Side-chain changes in a minibinder against a Jonesia denitrificans protein

The target was the alkyl hydroperoxide reductase/thiol specific antioxidant/Mal allergen protein of Jonesia denitrificans.

Target sequence: MIGVGARPAQRVLRDTHGTPFAVGGVMPRPMCLVFLPFAFSPVCHREVGGLSDRFPAFSDAGVDLVFVTCDPLFSLKAWAEQNRFSGVFLSDFWPHGDLSRAFGVFDETDGFAHRGSFLLDGTGVVRWSTRVGRGESRDLDTHLDALDVVRPGSATFLP

Starting binder sequence: MEGIEYLDLSAKYYLKYLNEYLEKYRENGLDEEELKELEEEKKVFIKWMEKLKEKFKNGDIYI

Predicted structure:
């Protein structure tokens, strides 16, 4: 898993509406990037649902909330729409695992993304990250606490 | 809902939405290059799902 201070190269993925969406590099807003093993998984459902319920906190901080799985786009689309989750959903299936590999969370043996989260600033630098093991759920409150790093009035990261 | 049922659910909805998309595509004309990419994507996904299901049955993986 890449660490705080890393700056992965920009990649463009498709969101569940088929629209290109850039991750990394210079971006309009900071981004909370949440990798998940599979759509429809009960653990993933609880994590995404919990962060989706807290979407106003991300919006108020001016931070994009972005979920990534290695599911193909149509699977991910069905899952996100059926549950009316807030946030952006990106498929890392085609090419398989390219973004997940760049963040060091791709399982090369089994082809899914591990449970890692990253907060990127507007220049694409990782400012905070967390990871849990297989079968474990992330602490969602730590994601909210991390937003303080990029809130207006916090210590500046202007270059 | 532990186990592998969610992999079957994922595959079910992938194929459903893919087929619906292809029907609309036939009605509005086909881009041959996009069709080729969708067929290759489908092939890769099915092979990946089969591998994962085998590993789950053998107790070789959990997520």
């Amino acid at each position: 898993m890449i660490g705080v201070g890393a700056r992965p190269a920009q990649r463009v993925l498709r969101d569940t509406h088929g629209t290109p969406f850039a991750v990394g590099g210079v971006m309009p807003r900071p981004m909370c990037l949440v990798f998940l093993p599979f759509a429809f998984s009960p653990v993933c459902h609880r994590e995404v649902g919990g962060l989706s319920d807290r979407f106003p906190a991300f919006s108020d901080a001016g931070v994009d909330l972005v979920f990534v799985t290695c599911d193909p786009l149509f699977s991910l689309k069905a899952w996100a729409e059926q549950n009316r989750f807030s946030g952006v959903f990106l498929s890392d299936f085609w090419p398989h695992g390219d973004l997940s590999r760049a963040f060091g969370v791709f399982d090369e043996t089994d082809g899914f993304a591990h449970r890692g989260s990253f907060l990127l600033d507007g220049t694409g630098v990782v400012r905070w990250s967390t990871r849990v093991g297989r079968g474990e759920s992330r602490d969602l409150d730590t994601h909210l606490d991390a937003l303080d790093v990029v809130r207006p009035g916090s210590a500046t990261f202007l270059p | 809902m532990e186990g592998i049922e969610y992999l079957d659910l994922s595959a079910k909805y992938y194929l459903k939405y893919l087929n619906e998309y292809l029907e609309k595509y036939r009605e509005n004309g086909l881009d041959e290059e996009e069709l080729k990419e969708l067929e290759e994507e489908k092939k890769v996904f099915i092979k990946w799902m089969e591998k994962l299901k085998e590993k789950f049955k053998n107790g070789d993986i959990y997520i």

All structures and binding outcomes described here were computed, and none was measured in an assay.

The first candidate was I63N. In the starting binder, the C-terminal I63 lay against target P37, F38 and F112, and its backbone hydrogen-bonded to target R115 and G135. With this change, predicted binding fell sharply. N63 only grazed target R134, and binder W48 lost its contact with target F112. A polar amide was probably a poor replacement for a hydrocarbon beside two phenylalanines. The starting design remained the template, the best design so far on which each candidate was built.

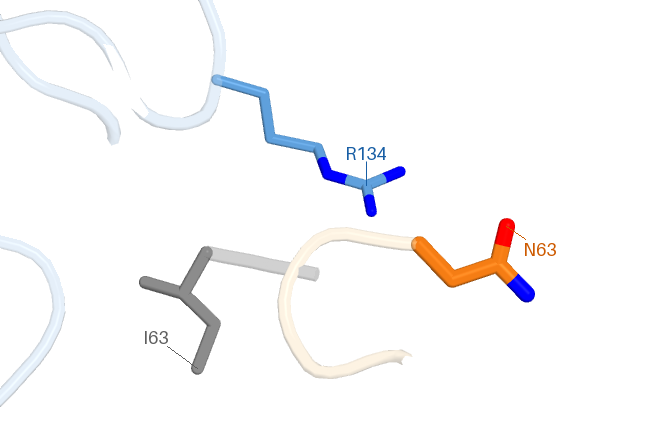
I63N near target R134, with the old binder laid onto the new pose, the old side chain gray, the new one orange and the target residue blue. Throughout, dashed lines are the polar contacts of just the one model drawn; only those that persist from model to model count as bonds in the text.

Next came E41Q in the binder's second helix, where the glutamate rested on target F93 and W94. Predicted binding after E41Q was better than that of the template. Q41 kept both partners, while binder Y14 gained a backbone hydrogen bond to target S75. A neutral amide may have been easier to bury against aromatic rings than a charged carboxylate. E41Q was carried forward.

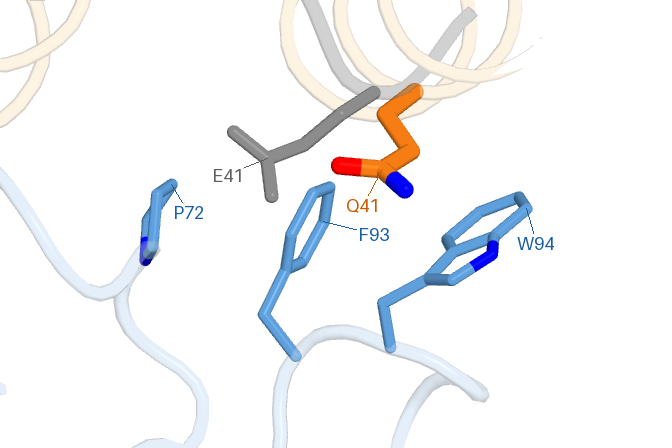
E41Q with target P72, F93 and W94.

E2D shortened an acidic residue near the binder's N-terminus that touched target P42. This candidate's computed affinity roughly matched the template's. D2 made no lasting contact, which suggested that the contact with the proline had been worth little. The change was not kept.

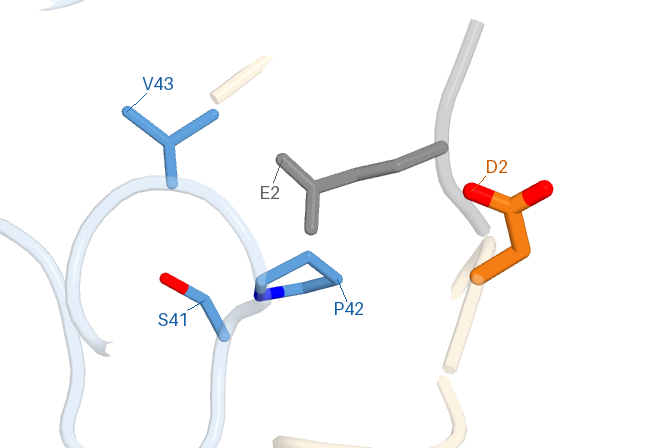
E2D with target S41, P42 and V43.

Y6V/S10I altered neighbouring turns of the binder's first helix. Y6 had covered target F38, F40, S41 and P42, while S10 had touched target F40 and hydrogen-bonded to target D71 and S75. The binder bearing both changes was predicted to outperform the template. V6 kept all the tyrosine's partners except P42. I10 gave up the serine's side-chain hydrogen bonds but packed against target F38, F40, D71 and S75, keeping the backbone bond to S75. Branched hydrocarbons plausibly suited the two phenylalanines, though neither change could be credited alone. Both entered the template.

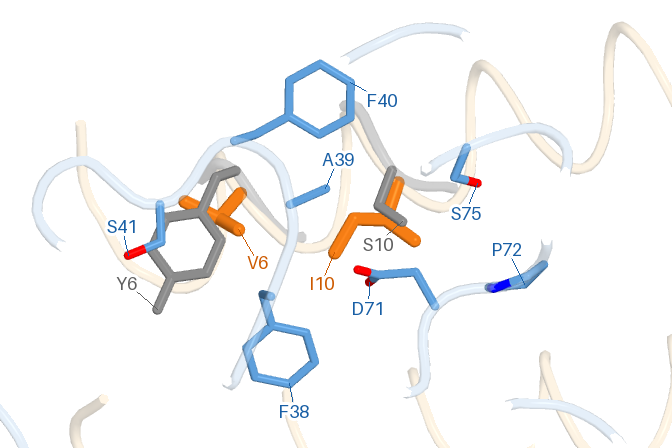
Y6V/S10I with target residues including F38, F40, S41, D71 and S75.

Y17G removed a first-helix side chain that leaned on target F74. When it was made, predicted binding went up. G17 scarcely reached F74 and no new contact appeared, so the contacts did not explain the gain. Glycine usually destabilizes a helix, but here the extra room may have mattered more. Y17G was kept.

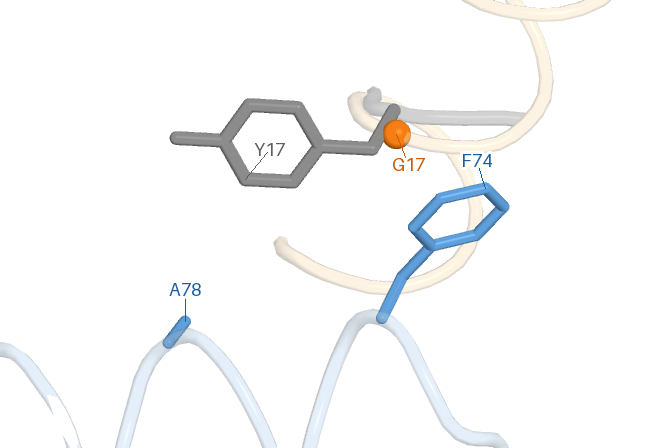
Y17G with target F74 and A78.

Y14E replaced a first-helix tyrosine that sat on target P72 and made a backbone hydrogen bond to target S75. Modelled binding afterwards was worse than the template's. E14 touched target P72 and F74 and bonded to the backbone of F74 and S75, while binder I10 lost its own bond to S75. The new bonds may not have repaid the cost of pulling a glutamate partly out of water in that particular geometry. The tyrosine stayed.

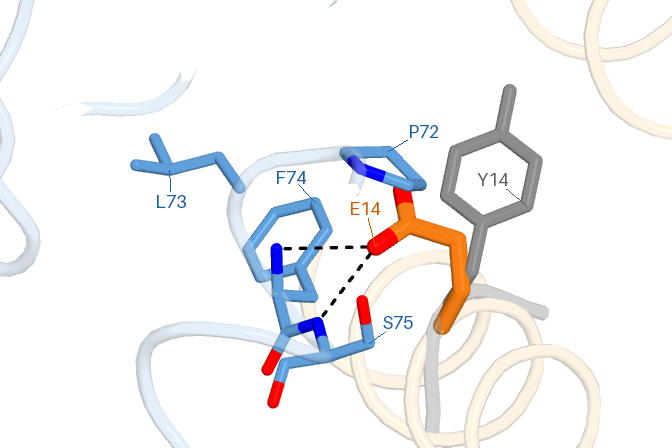
Y14E with target P72, L73, F74 and S75.

Y14R/L18W changed the same tyrosine together with binder L18, which rested on target F74 one turn along. Predicted affinity dropped far below the template's. The candidate could not be placed reliably on the target, so no new contacts could be read. Two large side chains may have crowded the surface around target P72 and F74, but their effects could not be separated. Both were discarded.

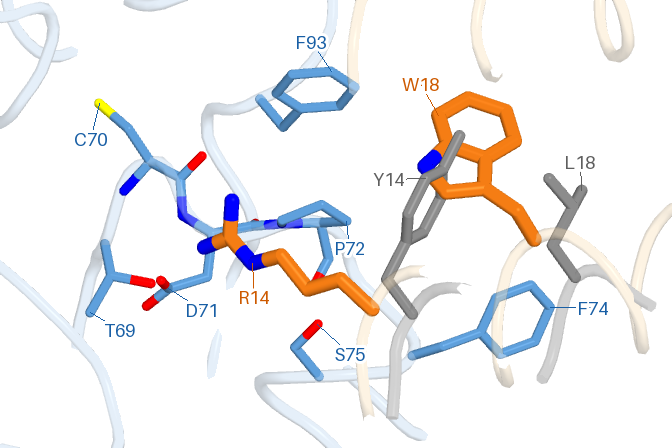
Y14R/L18W laid onto the earlier design's pose, with target residues including D71, P72, F74, S75 and F93.

K51R exchanged a second-helix lysine that hydrogen-bonded to the backbone of target T109. The binder bearing it was predicted to perform like the template. R51 merely brushed T109, so the lysine's bond probably contributed little. The template was unchanged.

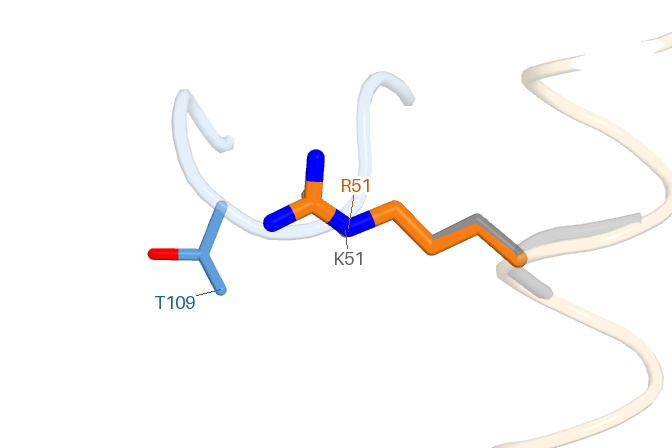
K51R with target T109.

W48M replaced a second-helix tryptophan that nestled among target F38, C70, F93, H96, G111 and F112 and hydrogen-bonded to the backbone of target D110. With methionine there, predicted binding stayed about level. M48 reached only target F93 and H96. Several nearby contacts also disappeared, although binder K55 took over from K51 in bonding to target T109. The contacts did not explain why so much could be lost so cheaply; perhaps a flexible hydrophobic side chain covered enough of the site. The template retained W48.

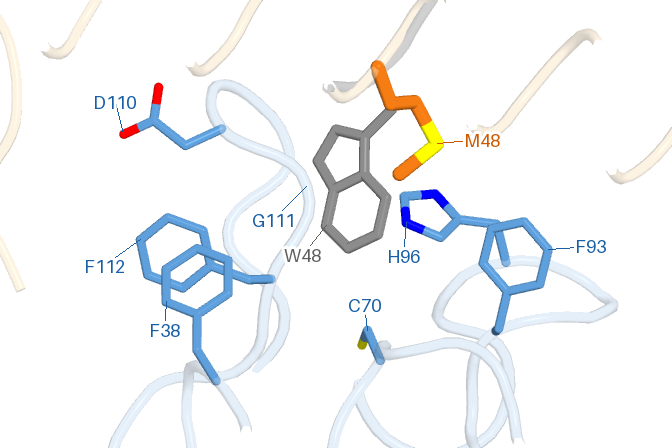
W48M with target F38, C70, F93, H96, D110, G111 and F112.

I10Q/Q41D involved both helices. Binder I10 had packed against target F38, F40 and D71, and binder Q41 against target F93 and W94. Computed binding after the pair was worse than that of the template. Q10 hydrogen-bonded to target A39, D71 and S75 but no longer touched F38. D41 kept only target F93, and binder E37, E40 and V44 all lost their hold on target W94. The added polar bonds apparently did not make up for lost packing on aromatic rings, though either change could have been responsible. Neither was adopted.

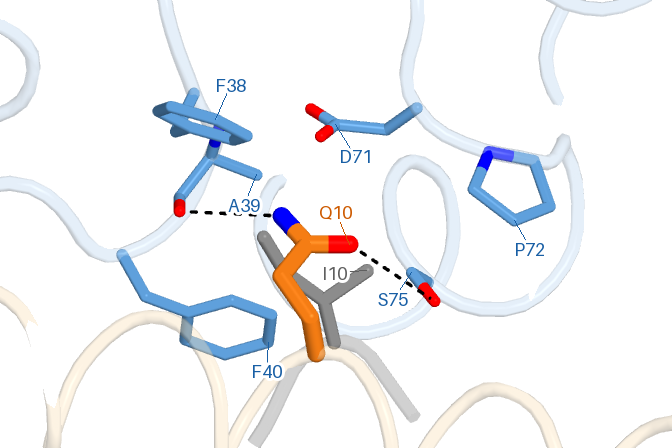
I10Q with target F38, A39, F40, D71, P72 and S75.

G17I put a side chain back where the binder's glycine hardly met target F74. Predicted affinity decreased relative to the template. I17 did pack against F74, as the original tyrosine had, yet both fared worse than glycine. Bulk here may have kept the helix from settling against the target. G17 stayed.

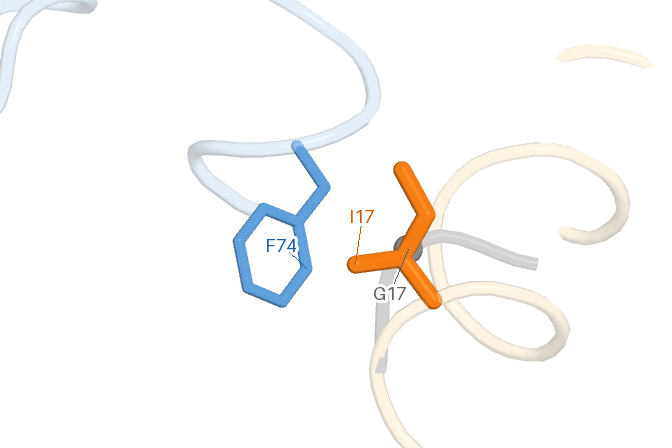
G17I with target F74.

N58K changed a second-helix asparagine that had no persistent contact with the target. In the predictions, this binder performed like the template. K58 found no partner either, so its charge was probably too far away to matter. It was not carried forward.

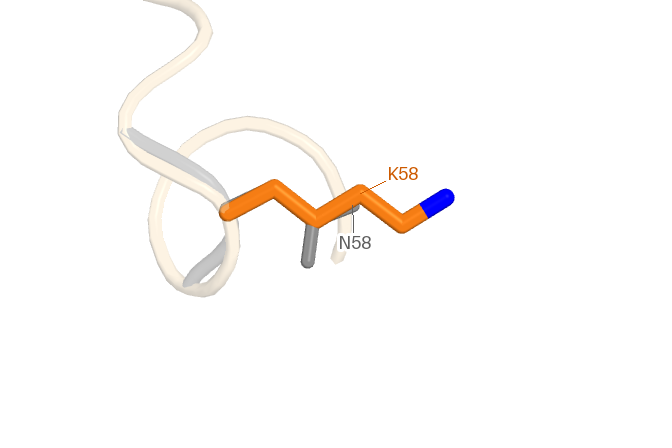
N58K, with no target residue close enough to be drawn.

K24Y/I61V paired a first-helix position outside the interface with one in the binder's tail, where I61 lay on target D110 and F112. Making both left predicted binding about where it was. Y24 stayed clear of the target, and V61 kept both of the isoleucine's partners, which likely explained the tie. The template stood.

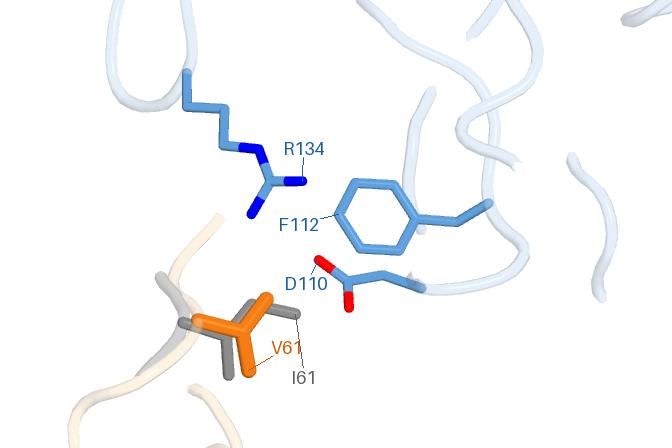
I61V from the K24Y/I61V candidate, with target D110, F112 and R134.

Y14D/I61V combined that tail change with a replacement of the binder tyrosine that met target P72 and S75. Modelled binding was on par with the template's. V61 again kept its contacts. D14 touched target P72 and bonded to the backbone of target F74 and S75, despite lying near the like charge of target D71. The contacts did not show why aspartate was tolerated in this pair when glutamate alone had been harmful, although the shorter side chain may have fitted those bonds more easily. Neither change was kept.

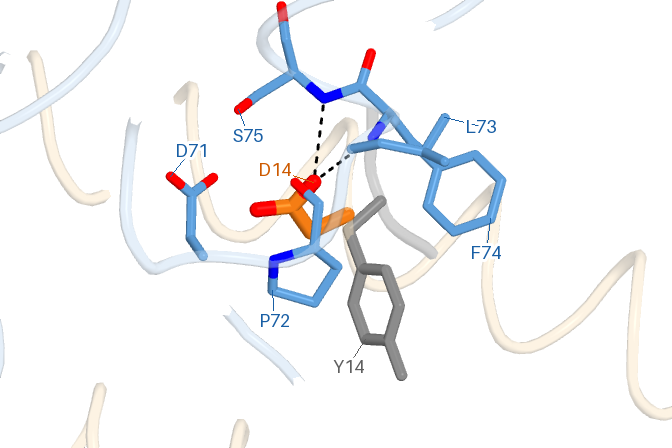
Y14D with target D71, P72, L73, F74 and S75.

E34Y replaced a second-helix glutamate that had no regular partner on the target. Expected affinity was about the same as the template's. Y34 also made no lasting contact, presumably because the position lay outside the interface, and the change was set aside.

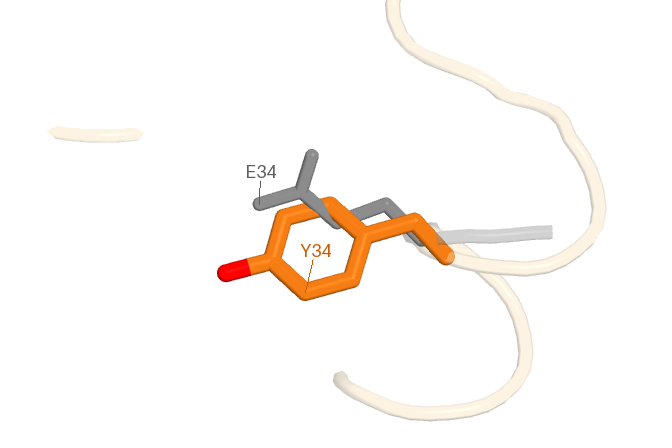
E34Y, with no target residue near enough to be shown.

I61V was then made alone, at the tail position touching target D110 and F112. The binder bearing it was predicted to do about as well as the template. V61 held both contacts, suggesting that isoleucine's extra carbon was dispensable. Binder K51 lost its bond to target T109, again without evident cost. The template kept I61.

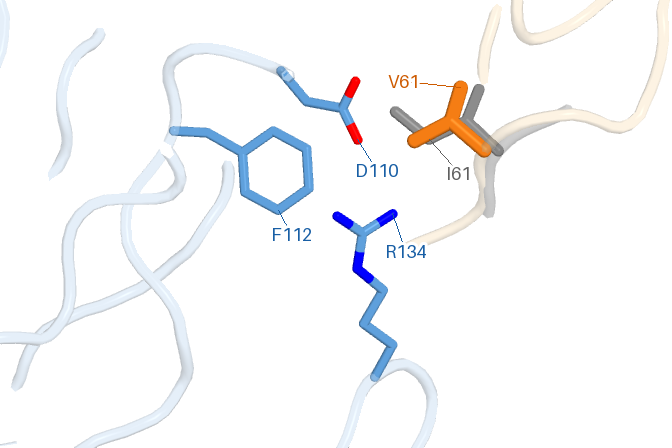
I61V alone, with target D110, F112 and R134.

The best design overall was therefore Y6V/S10I/Y17G/E41Q. Its interface was modelled with confidence, and its predicted binding was far better than that of the starting binder.

Final binder sequence: MEGIEVLDLIAKYYLKGLNEYLEKYRENGLDEEELKELEEQKKVFIKWMEKLKEKFKNGDIYI

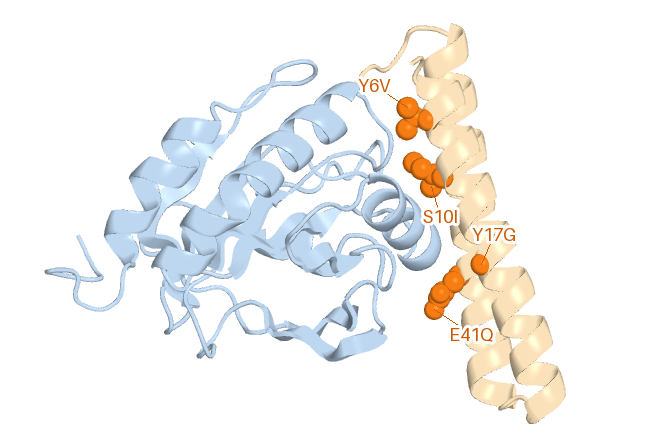
The whole final complex, with the target pale blue, the binder pale orange and the side chains changed by Y6V/S10I/Y17G/E41Q as orange spheres.

Taken together, the predictions favored covering the target's aromatic residues with uncharged side chains of suitable size. On the binder's first helix, that meant the branched hydrophobic pair V6 and I10 against target F38 and F40, and glycine at position 17 beside target F74, with binder Y14 and L18 retained on target P72 and F74. On the second helix, neutral Q41 suited target F93 and W94. Binder W48 made the broadest contacts, although methionine served about as well. In the tail, the predictions favored hydrophobic I63 against target F38 and F112, and accepted isoleucine or valine at position 61.

The predictions went most strongly against asparagine at binder position 63 and the large pair Y14R/L18W, and also against bulk at 17, glutamate at 14 and the polar pair I10Q/Q41D. The changes tried at binder positions 2, 24, 34, 51 and 58 made little predicted difference. Extra hydrogen bonds or contacts did not by themselves improve predicted binding, and the fit around the target's aromatic rings appeared to count for more.